The target was a bacterial four helix bundle protein: MNDLKDRTKKFALDVIRLCAQFPKSPEFQIITRQLMRSATSVAANYRAACRGKSKADFISKLSTVEEEADESLLWLEMLIELSQKAIPELRRLENEAQQLVAIMVSSKKTARGGDKGRP

The starting antibody Fv, numbered sequentially along each chain, was: VH: QVQLVQSGAEVKKPGSSVKVSCKASGYTFRRLLISWVRQAPGQGLEYLGIIIFGKGFENYNEKFKGRVTITADKSTSTAYMELSSLRSEDTAVYYCARTNGRRALLRSAFGVWGQGTMVTVSS VL: DVVMTQSPLSLPVTLGQPASISCRSSQSSDSGWVRYYLYWFQQRPGQSPRRLIYENSKRPSGVPDRFSGSGSGTDFTLKISRVEAEDVGVYYCMQGNVLRVTFGQGTKLEIK

In silico complex, binder last:
């Protein structure tokens, strides 16, 4: 939980830093605005999930985090396709978004079946 | 495999609106991008805009901004293109086209085309 | 605005012979930050367009290998190594990235 709070916050901040590197052409401005919104939403909604008071509320908020991480993945993929220059940070953040989606799926499964196979 | 089936031909008066549908049947619509293109009789192809299903993202050719509205209904897997304030110059075949792959959204665009919808604007 | 200029606009070809269509863009596809993709489309009489070439030279599955695309920067070429009767139609180049898309004016290919 705490590691993921820090990780999702870092993801959002890294995305903001990445987006600042692009020129202000309409293509990049349209996509980077979408990406910054979805990435910051990942962090904000994960933080909210950590303060949830019920299993249902937690799972609902994780579903929102999953959706926003997948949306961030979409925008990162589009930036890779739009960008003529190789930007390693784009690839790193693409991979991170994909990992965050998988983590949210796994966390929801664990929360739904919380008593089964608990370590 | 996802096929695109468009609505039938329409005859419209100047000043009215037309709404063309494009149904994407077959597969689950993760990251489906639908583009709209028109072709006036005997003329070339002209881009109108795009929509990405389920993401609330639309982008328009600036020439048509203010007259064209592209929407989608995920429950019916249907995209719509509406063109308002019709003029005789809007007489054309209107096509939808989609991406032909799960990744590379921009590179795989225009991979599959609908059959086209003839819109005739006359008095 | 980007302008895509095709040459020739009309192309009569003898069956079995090669054909070549040129496309010139007013905007370089390989300079600056923004990537543009170059596509070729075929439109047979009475039919919807069909993608022949994407990413300048890549051929989708189902497109015969007699079609090839080449070029970079501002100058692009579609070649048909041996024209067949089914190749009659109009050929369009397109430069874009779906956020900005420009078609050439078309080249009508006919059999002599």
């Amino acid at each position: 939980m705490n590691d993921l709070k820090d990780r999702t916050k870092k993801f959002a901040l890294d995305v903001i830093r990445l987006c600042a590197q692009f020129p202000k052409s309409p293509e990049f401005q349209i996509i980077t605005r979408q990406l910054m919104r979805s990435a910051t939403s990942v962090a904000a909604n994960y933080r909210a999930a950590c303060r949830g008071k019920s299993k249902a509320d937690f799972i609902s908020k994780l579903s929102t985090v999953e959706e926003e991480a997948d949306e961030s993945l979409l925008w990162l993929e589009m930036l890779i396709e739009l960008s003529q220059k190789a930007i390693p940070e784009l690839r790193r953040l693409e991979n991170e978004a994909q990992q965050l989606v998988a983590i949210m799926v796994s966390s929801k499964k664990t929360a739904r079946g919380g008593d089964k196979g608990r370590p | 495999q996802v096929q695109l089936v468009q609505s039938g031909a329409e005859v419209k008066k100047p000043g009215s609106s037309v709404k063309v549908s494009c149904k994407a049947s077959g597969y689950t619509f993760r990251r489906l991008l639908i583009s709209w293109v028109r072709q006036a009789p005997g003329q070339g192809l002209e881009y109108l805009g795009i929509i990405i299903f389920g993401k609330g993202f639309e982008n328009y050719n600036e020439k048509f901004k203010g007259r064209v509205t592209i929407t989608a209904d995920k429950s019916t897997s249907t995209a719509y293109m509406e063109l308002s304030s019709l003029r005789s110059e809007d007489t054309a075949v209107y096509y939808c086209a989609r991406t032909n792959g799960r990744r590379a959204l921009l590179r795989s665009a225009f991979g599959v085309w609908g059959q086209g919808t003839m819109v005739t604007v006359s008095s | 605005d980007v302008v895509m200029t095709q040459s020739p606009l009309s192309l009569p070809v003898t069956l079995g012979q090669p054909a070549s269509i040129s496309c010139r863009s007013s905007q370089s596809s390989d300079s600056g930050w923004v990537r543009y993709y170059l596509y070729w489309f075929q439109q047979r009489p009475g039919q919807s367009p069909r993608r022949l070439i994407y990413e300048n030279s890549k051929r989708p599955s189902g497109v015969p290998d007699r079609f090839s695309g080449s070029g970079s920067g501002t100058d692009f070429t579609l070649k048909i190594s041996r024209v067949e009767a089914e190749d009659v139609g109009v050929y369009y180049c397109m430069q874009g990235n779906v956020l900005r898309v420009t078609f050439g004016q078309g080249t009508k290919l006919e059999i002599k």

All structures and binding outcomes here were computed, and none was measured.

## Mutant 1: light-chain V34I

The light-chain V34I mutant looked like a far worse binder than the parent sequence in the prediction. This framework valine had rested against target E27 and F28, whereas isoleucine made no lasting contact. Heavy-chain I52 and F57 also lost their packing with target M78 and I31, respectively. Isoleucine is only one carbon larger, which suggested a site with little spare room.

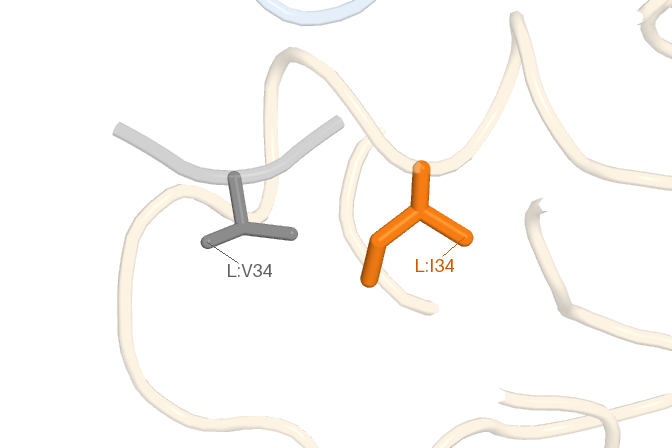
Light-chain V34I, with the old binder laid onto the new pose, shows the old side chain in gray and the new in orange, while target residues, blue in other close-ups, are too distant to appear. Here and below, any dashes link polar atoms that lie close in one sampled model; some don't hold up in repeat predictions, and the text doesn't count them.

## Mutant 2: heavy-chain R31H

Following heavy-chain R31H, the target was predicted to be bound about as well as by the parent sequence. The CDR-H1 arginine had formed salt bridges with target D70 and E77 and lain against L73 and L74. Histidine kept the contact with target L74 and hydrogen-bonded to D70, while heavy-chain R107 gained a salt bridge to target E81. The long, charged side chain therefore seemed dispensable.

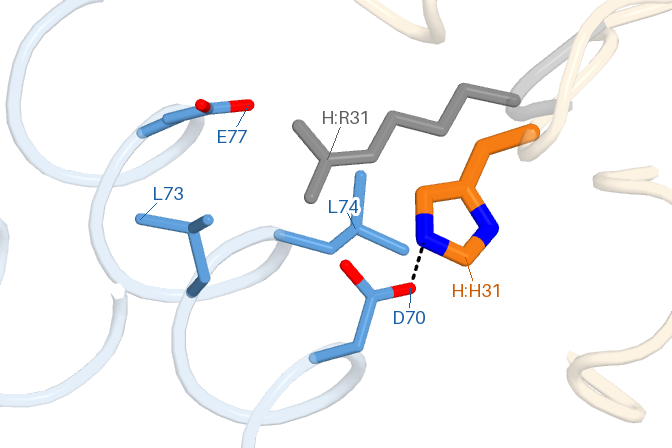
Heavy-chain R31H is shown with target D70, L73, L74 and E77.

## Mutant 3: heavy-chain L105V

The computed effect of heavy-chain L105V on binding was neutral. Shortening this CDR-H3 residue removed its packing against target L74 and M78, but its backbone hydrogen bond to target E81 survived. The main chain probably mattered more here than the side chain's reach.

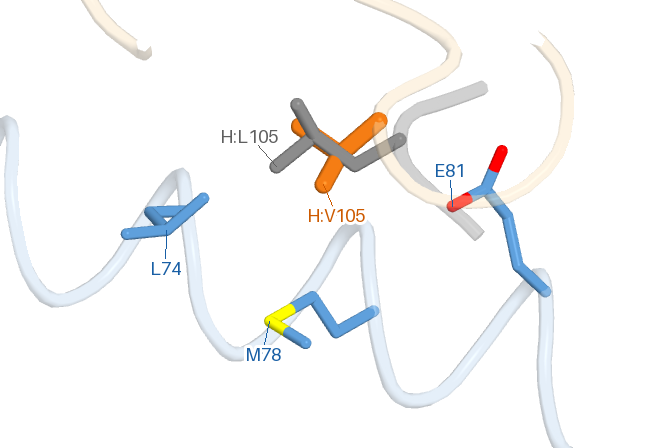
Heavy-chain L105V is shown with target L74, M78 and E81.

## Mutant 4: heavy-chain L106M

As modelled, the heavy-chain L106M mutant looked like neither a better nor a worse binder than the parent sequence. The CDR-H3 leucine had nestled against target M78, E81 and L82, while methionine retained only the backbone hydrogen bond to E81. New backbone hydrogen bonds from light-chain S29 and D30 to target Q84 may have offset the losses.

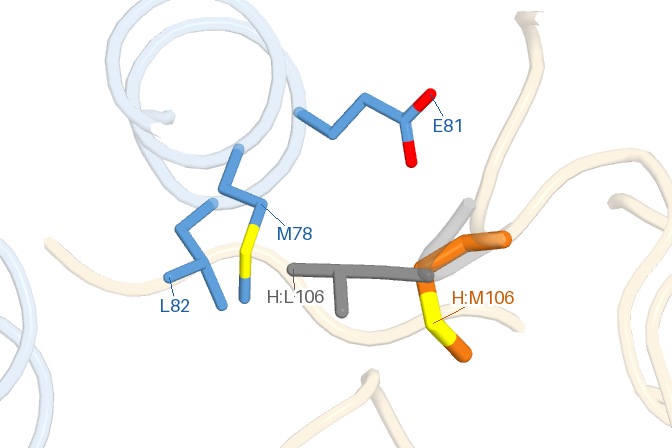
Heavy-chain L106M is shown with target M78, E81 and L82.

## Mutant 5: light-chain S31L

After light-chain S31L, the target was expected to be bound about as well as by the parent sequence. Serine and leucine at this CDR-L1 position both made a backbone hydrogen bond to target Q84. Such a bond needs no particular side chain, which likely explained the tolerance.

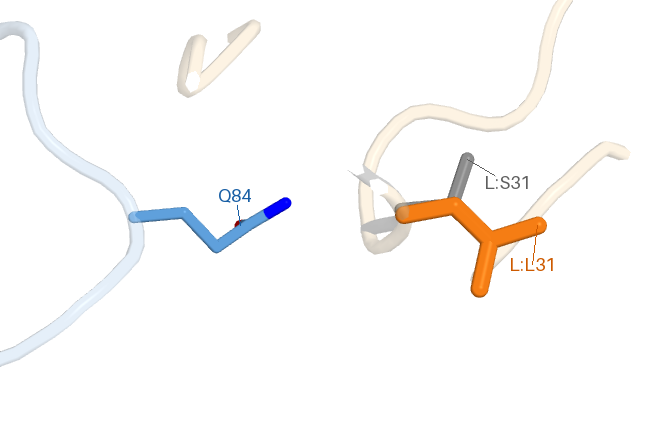
Light-chain S31L is shown with target Q84.

## Mutant 6: light-chain R100K

The predicted effect of light-chain R100K on binding was neutral. The CDR-L3 arginine had lain against target E27 and formed a salt bridge with it. The shorter lysine kept the positive charge but only grazed that glutamate, suggesting that the direct pairing contributed little.

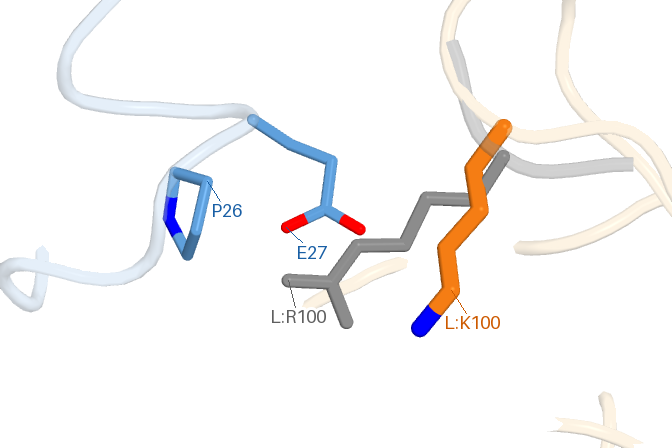
Light-chain R100K is shown with target P26 and E27.

## Mutant 7: heavy-chain L106N

The heavy-chain L106N mutant was predicted to be a worse binder than the parent sequence. Like methionine, asparagine kept the backbone hydrogen bond to target E81 but lost the packing against M78, E81 and L82. Heavy-chain R107 also lost its hydrogen bond to target E81, and heavy-chain R103 came near the like-charged target R91. Since methionine had been tolerated, the likelier problem was a polar amide beside a hydrophobic patch, rather than lost packing alone.

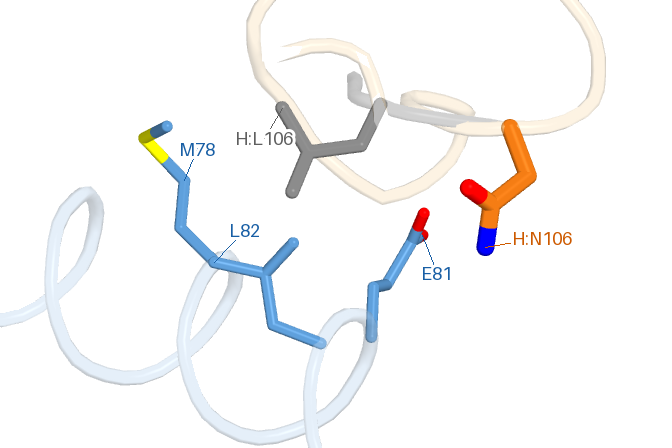
Heavy-chain L106N is shown with target M78, E81 and L82.

## Mutant 8: heavy-chain K55P

Following heavy-chain K55P, the target was predicted to be bound better than by the parent sequence, and the edit was carried forward. The CDR-H2 lysine had formed a salt bridge with target D70 and leaned on E71 and L74. Proline gave up the bridge, kept that packing and also reached target W75. Its compact nonpolar ring may have suited this helix face while stiffening the binder's loop.

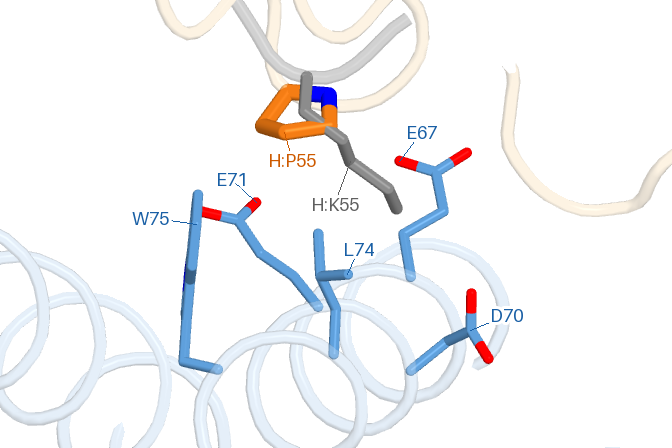
Heavy-chain K55P is shown with target E67, D70, E71, L74 and W75.

## Mutant 9: light-chain V34I

On the parent sequence now carrying heavy-chain P55, the computed effect of light-chain V34I on binding was strongly negative. Valine had contacted target E27 and F28 and made a backbone hydrogen bond to Q84, and isoleucine held none of these. The binder shifted, and light-chain W33 lost its contact with target F22. The repeated result strengthened the inference that this site was sensitive to size and shape.

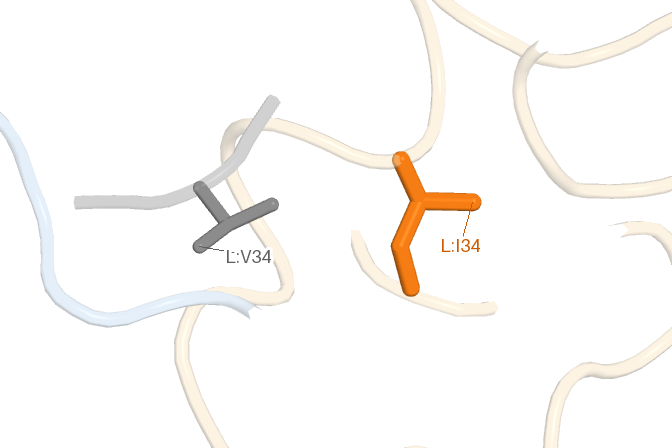
Light-chain V34I is shown with the old binder laid onto the new pose and no target residue near enough to draw.

## Mutant 10: heavy-chain P55R

In the prediction, the heavy-chain P55R mutant looked like a worse binder than the parent sequence. Arginine kept proline's packing against target E71, L74 and W75 and restored the salt bridge to D70, so the contacts did not explain the decline. With both lysine and arginine trailing proline, its advantage more plausibly lay in loop shape or rigidity.

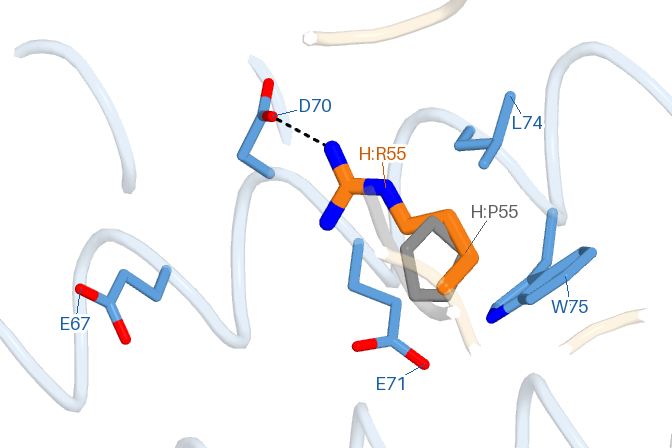
Heavy-chain P55R is shown with target E67, D70, E71, L74 and W75.

## Mutant 11: heavy-chain L105F

After heavy-chain L105F, the target was expected to be bound about as well as by the parent sequence. In that parent's model, leucine made only its backbone hydrogen bond to target E81. Phenylalanine added packing against target L74, E77, M78 and E81, but neighbouring heavy-chain L106 lost its hold on target M78 and L82. The larger ring seemed to trade one set of contacts for another.

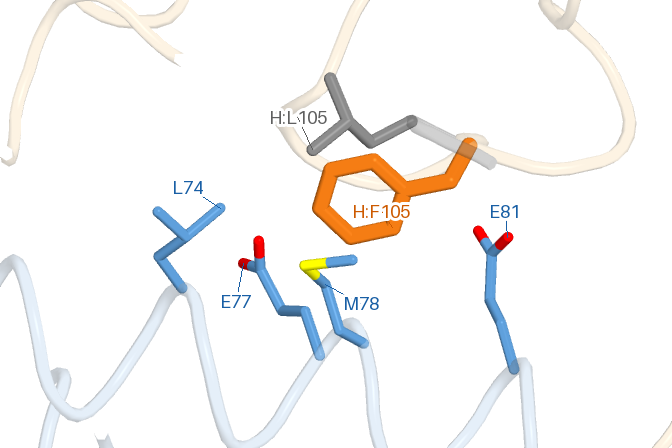
Heavy-chain L105F is shown with target L74, E77, M78 and E81.

## Mutant 12: light-chain R35F

The modelled effect of light-chain R35F on binding was neutral. This framework arginine had donated hydrogen bonds to the backbone of target I80, E81 and S83, which a phenyl ring cannot do. Phenylalanine preserved the main-chain hydrogen bond with target L82 and lay against L82, S83 and Q84. Backbone pairing and a bulky side chain apparently sufficed.

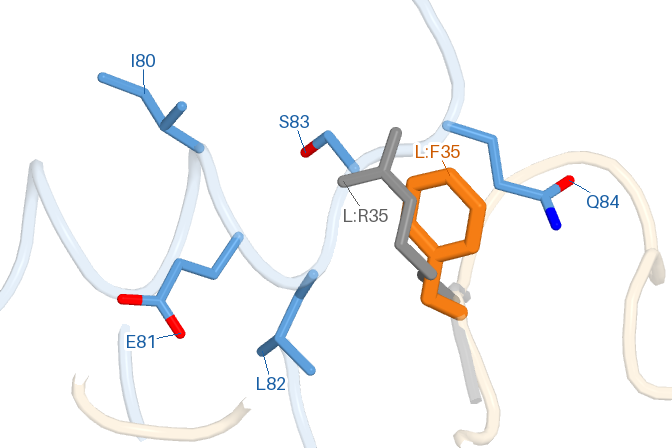
Light-chain R35F is shown with target I80, E81, L82, S83 and Q84.

## Mutant 13: heavy-chain G54I

The heavy-chain G54I mutant was predicted to be a better binder than the parent sequence, and the edit was carried forward with K55P. The CDR-H2 glycine had made no stable contact, and isoleucine only brushed target L74, so direct contacts explained little of the gain. Replacing flexible glycine with a branched residue may have further restrained the loop beside the proline.

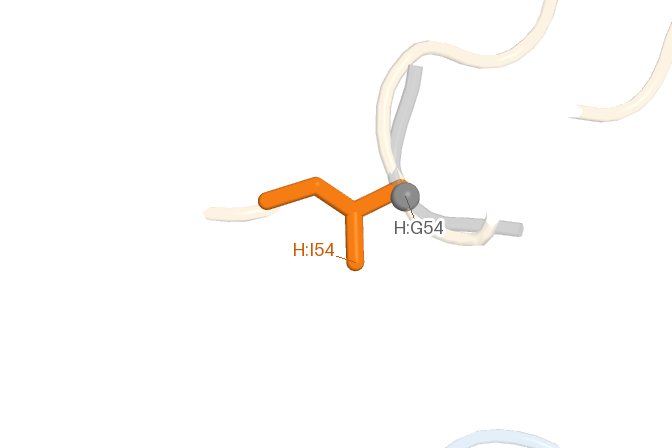
Heavy-chain G54I is shown with no target residue near enough to draw.

## Mutant 14: light-chain Y37G

Following light-chain Y37G, the target was predicted to be bound worse than by the parent sequence. The framework tyrosine had hydrogen-bonded to the backbone of target E81. Glycine made no lasting contact, and the binder sat differently on the target. That bond had vanished without penalty in the heavy-chain L105F mutant, so the ring's support of the surrounding structure may have mattered more.

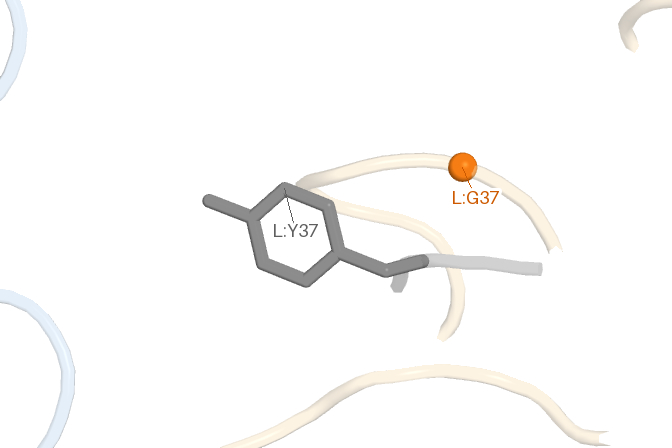
Light-chain Y37G is shown with the old binder laid onto the new pose and no target residue near enough to draw.

## Mutant 15: light-chain S31T

The computed effect of light-chain S31T on binding was neutral. Serine only skimmed target Q84 in this parent sequence, whereas threonine made a backbone hydrogen bond to it. Together with the leucine result, this suggested that neither the bond nor the side chain counted for much.

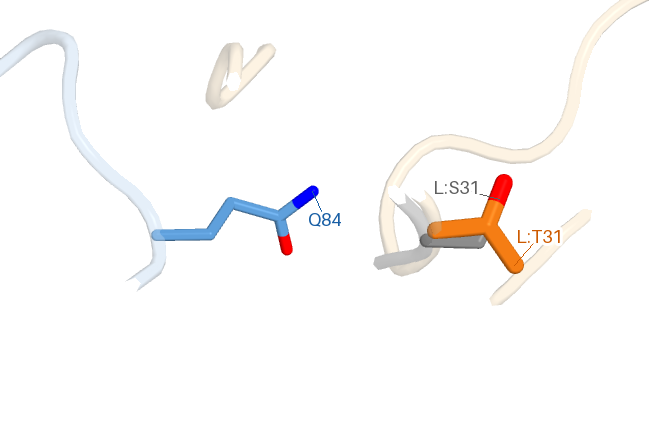
Light-chain S31T is shown with target Q84.

## Mutant 16: light-chain D30Q

As modelled, the light-chain D30Q mutant looked like neither a better nor a worse binder than the parent sequence. The CDR-L1 aspartate had made marginal contact with target Q84, and glutamine had no consistent partner. Elsewhere, heavy-chain I52 gained packing against target W75. The negative charge seemed unimportant at this edge of the interface.

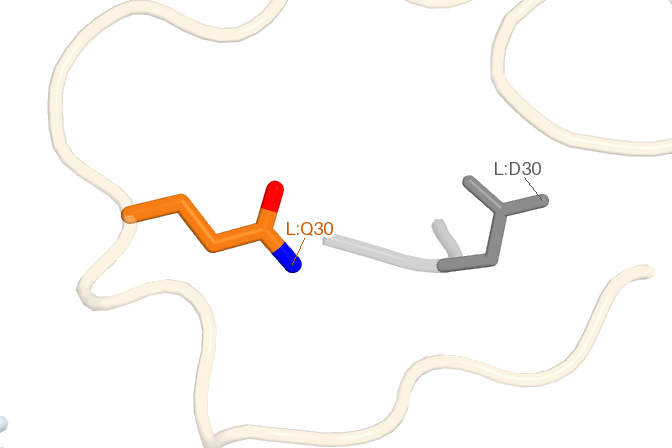
Light-chain D30Q is shown with the old binder laid onto the new pose and no target residue near enough to draw.

## What the predictions favored

The best design combined heavy-chain G54I+K55P and was predicted to bind better than the start, with a confidently modelled interface.

Its sequence was: VH: QVQLVQSGAEVKKPGSSVKVSCKASGYTFRRLLISWVRQAPGQGLEYLGIIIFIPGFENYNEKFKGRVTITADKSTSTAYMELSSLRSEDTAVYYCARTNGRRALLRSAFGVWGQGTMVTVSS VL: DVVMTQSPLSLPVTLGQPASISCRSSQSSDSGWVRYYLYWFQQRPGQSPRRLIYENSKRPSGVPDRFSGSGSGTDFTLKISRVEAEDVGVYYCMQGNVLRVTFGQGTKLEIK

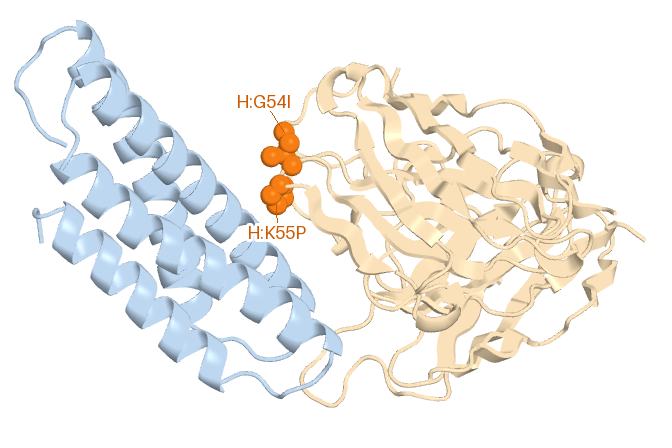
The whole final complex shows the target in pale blue, the binder in pale orange and the side chains of heavy-chain G54I+K55P as orange spheres.

The predictions favored a binder that covered the target's hydrophobic helix surface and hydrogen-bonded along target E81 to Q84. Heavy-chain I52, P55, F57, L105 and L106 together covered target L74, W75, M78 and L82, the CDR-H3 backbone held target E81, and heavy-chain R30 and R31 paired with target D70. Light-chain W33, never edited, lay among target F22, P23, F28, K85 and I87, while the backbones of light-chain W33 and R35 paired with target Q84 and L82.

Among the side chains tried, the predictions preferred isoleucine at heavy-chain 54 and proline at heavy-chain 55, probably for a firmer loop. They also favored a nonpolar leucine or methionine at heavy-chain 106, a compact valine at light-chain 34 and tyrosine at light-chain 37. Heavy-chain 31 and 105 and light-chain 30, 31, 35 and 100 accepted their substitutions without a clear change.

The predictions argued most strongly against isoleucine at light-chain 34, and also against glycine at light-chain 37, asparagine at heavy-chain 106 and a long basic residue at heavy-chain 55. Added salt bridges or packing were not in themselves reliable signs of better predicted binding.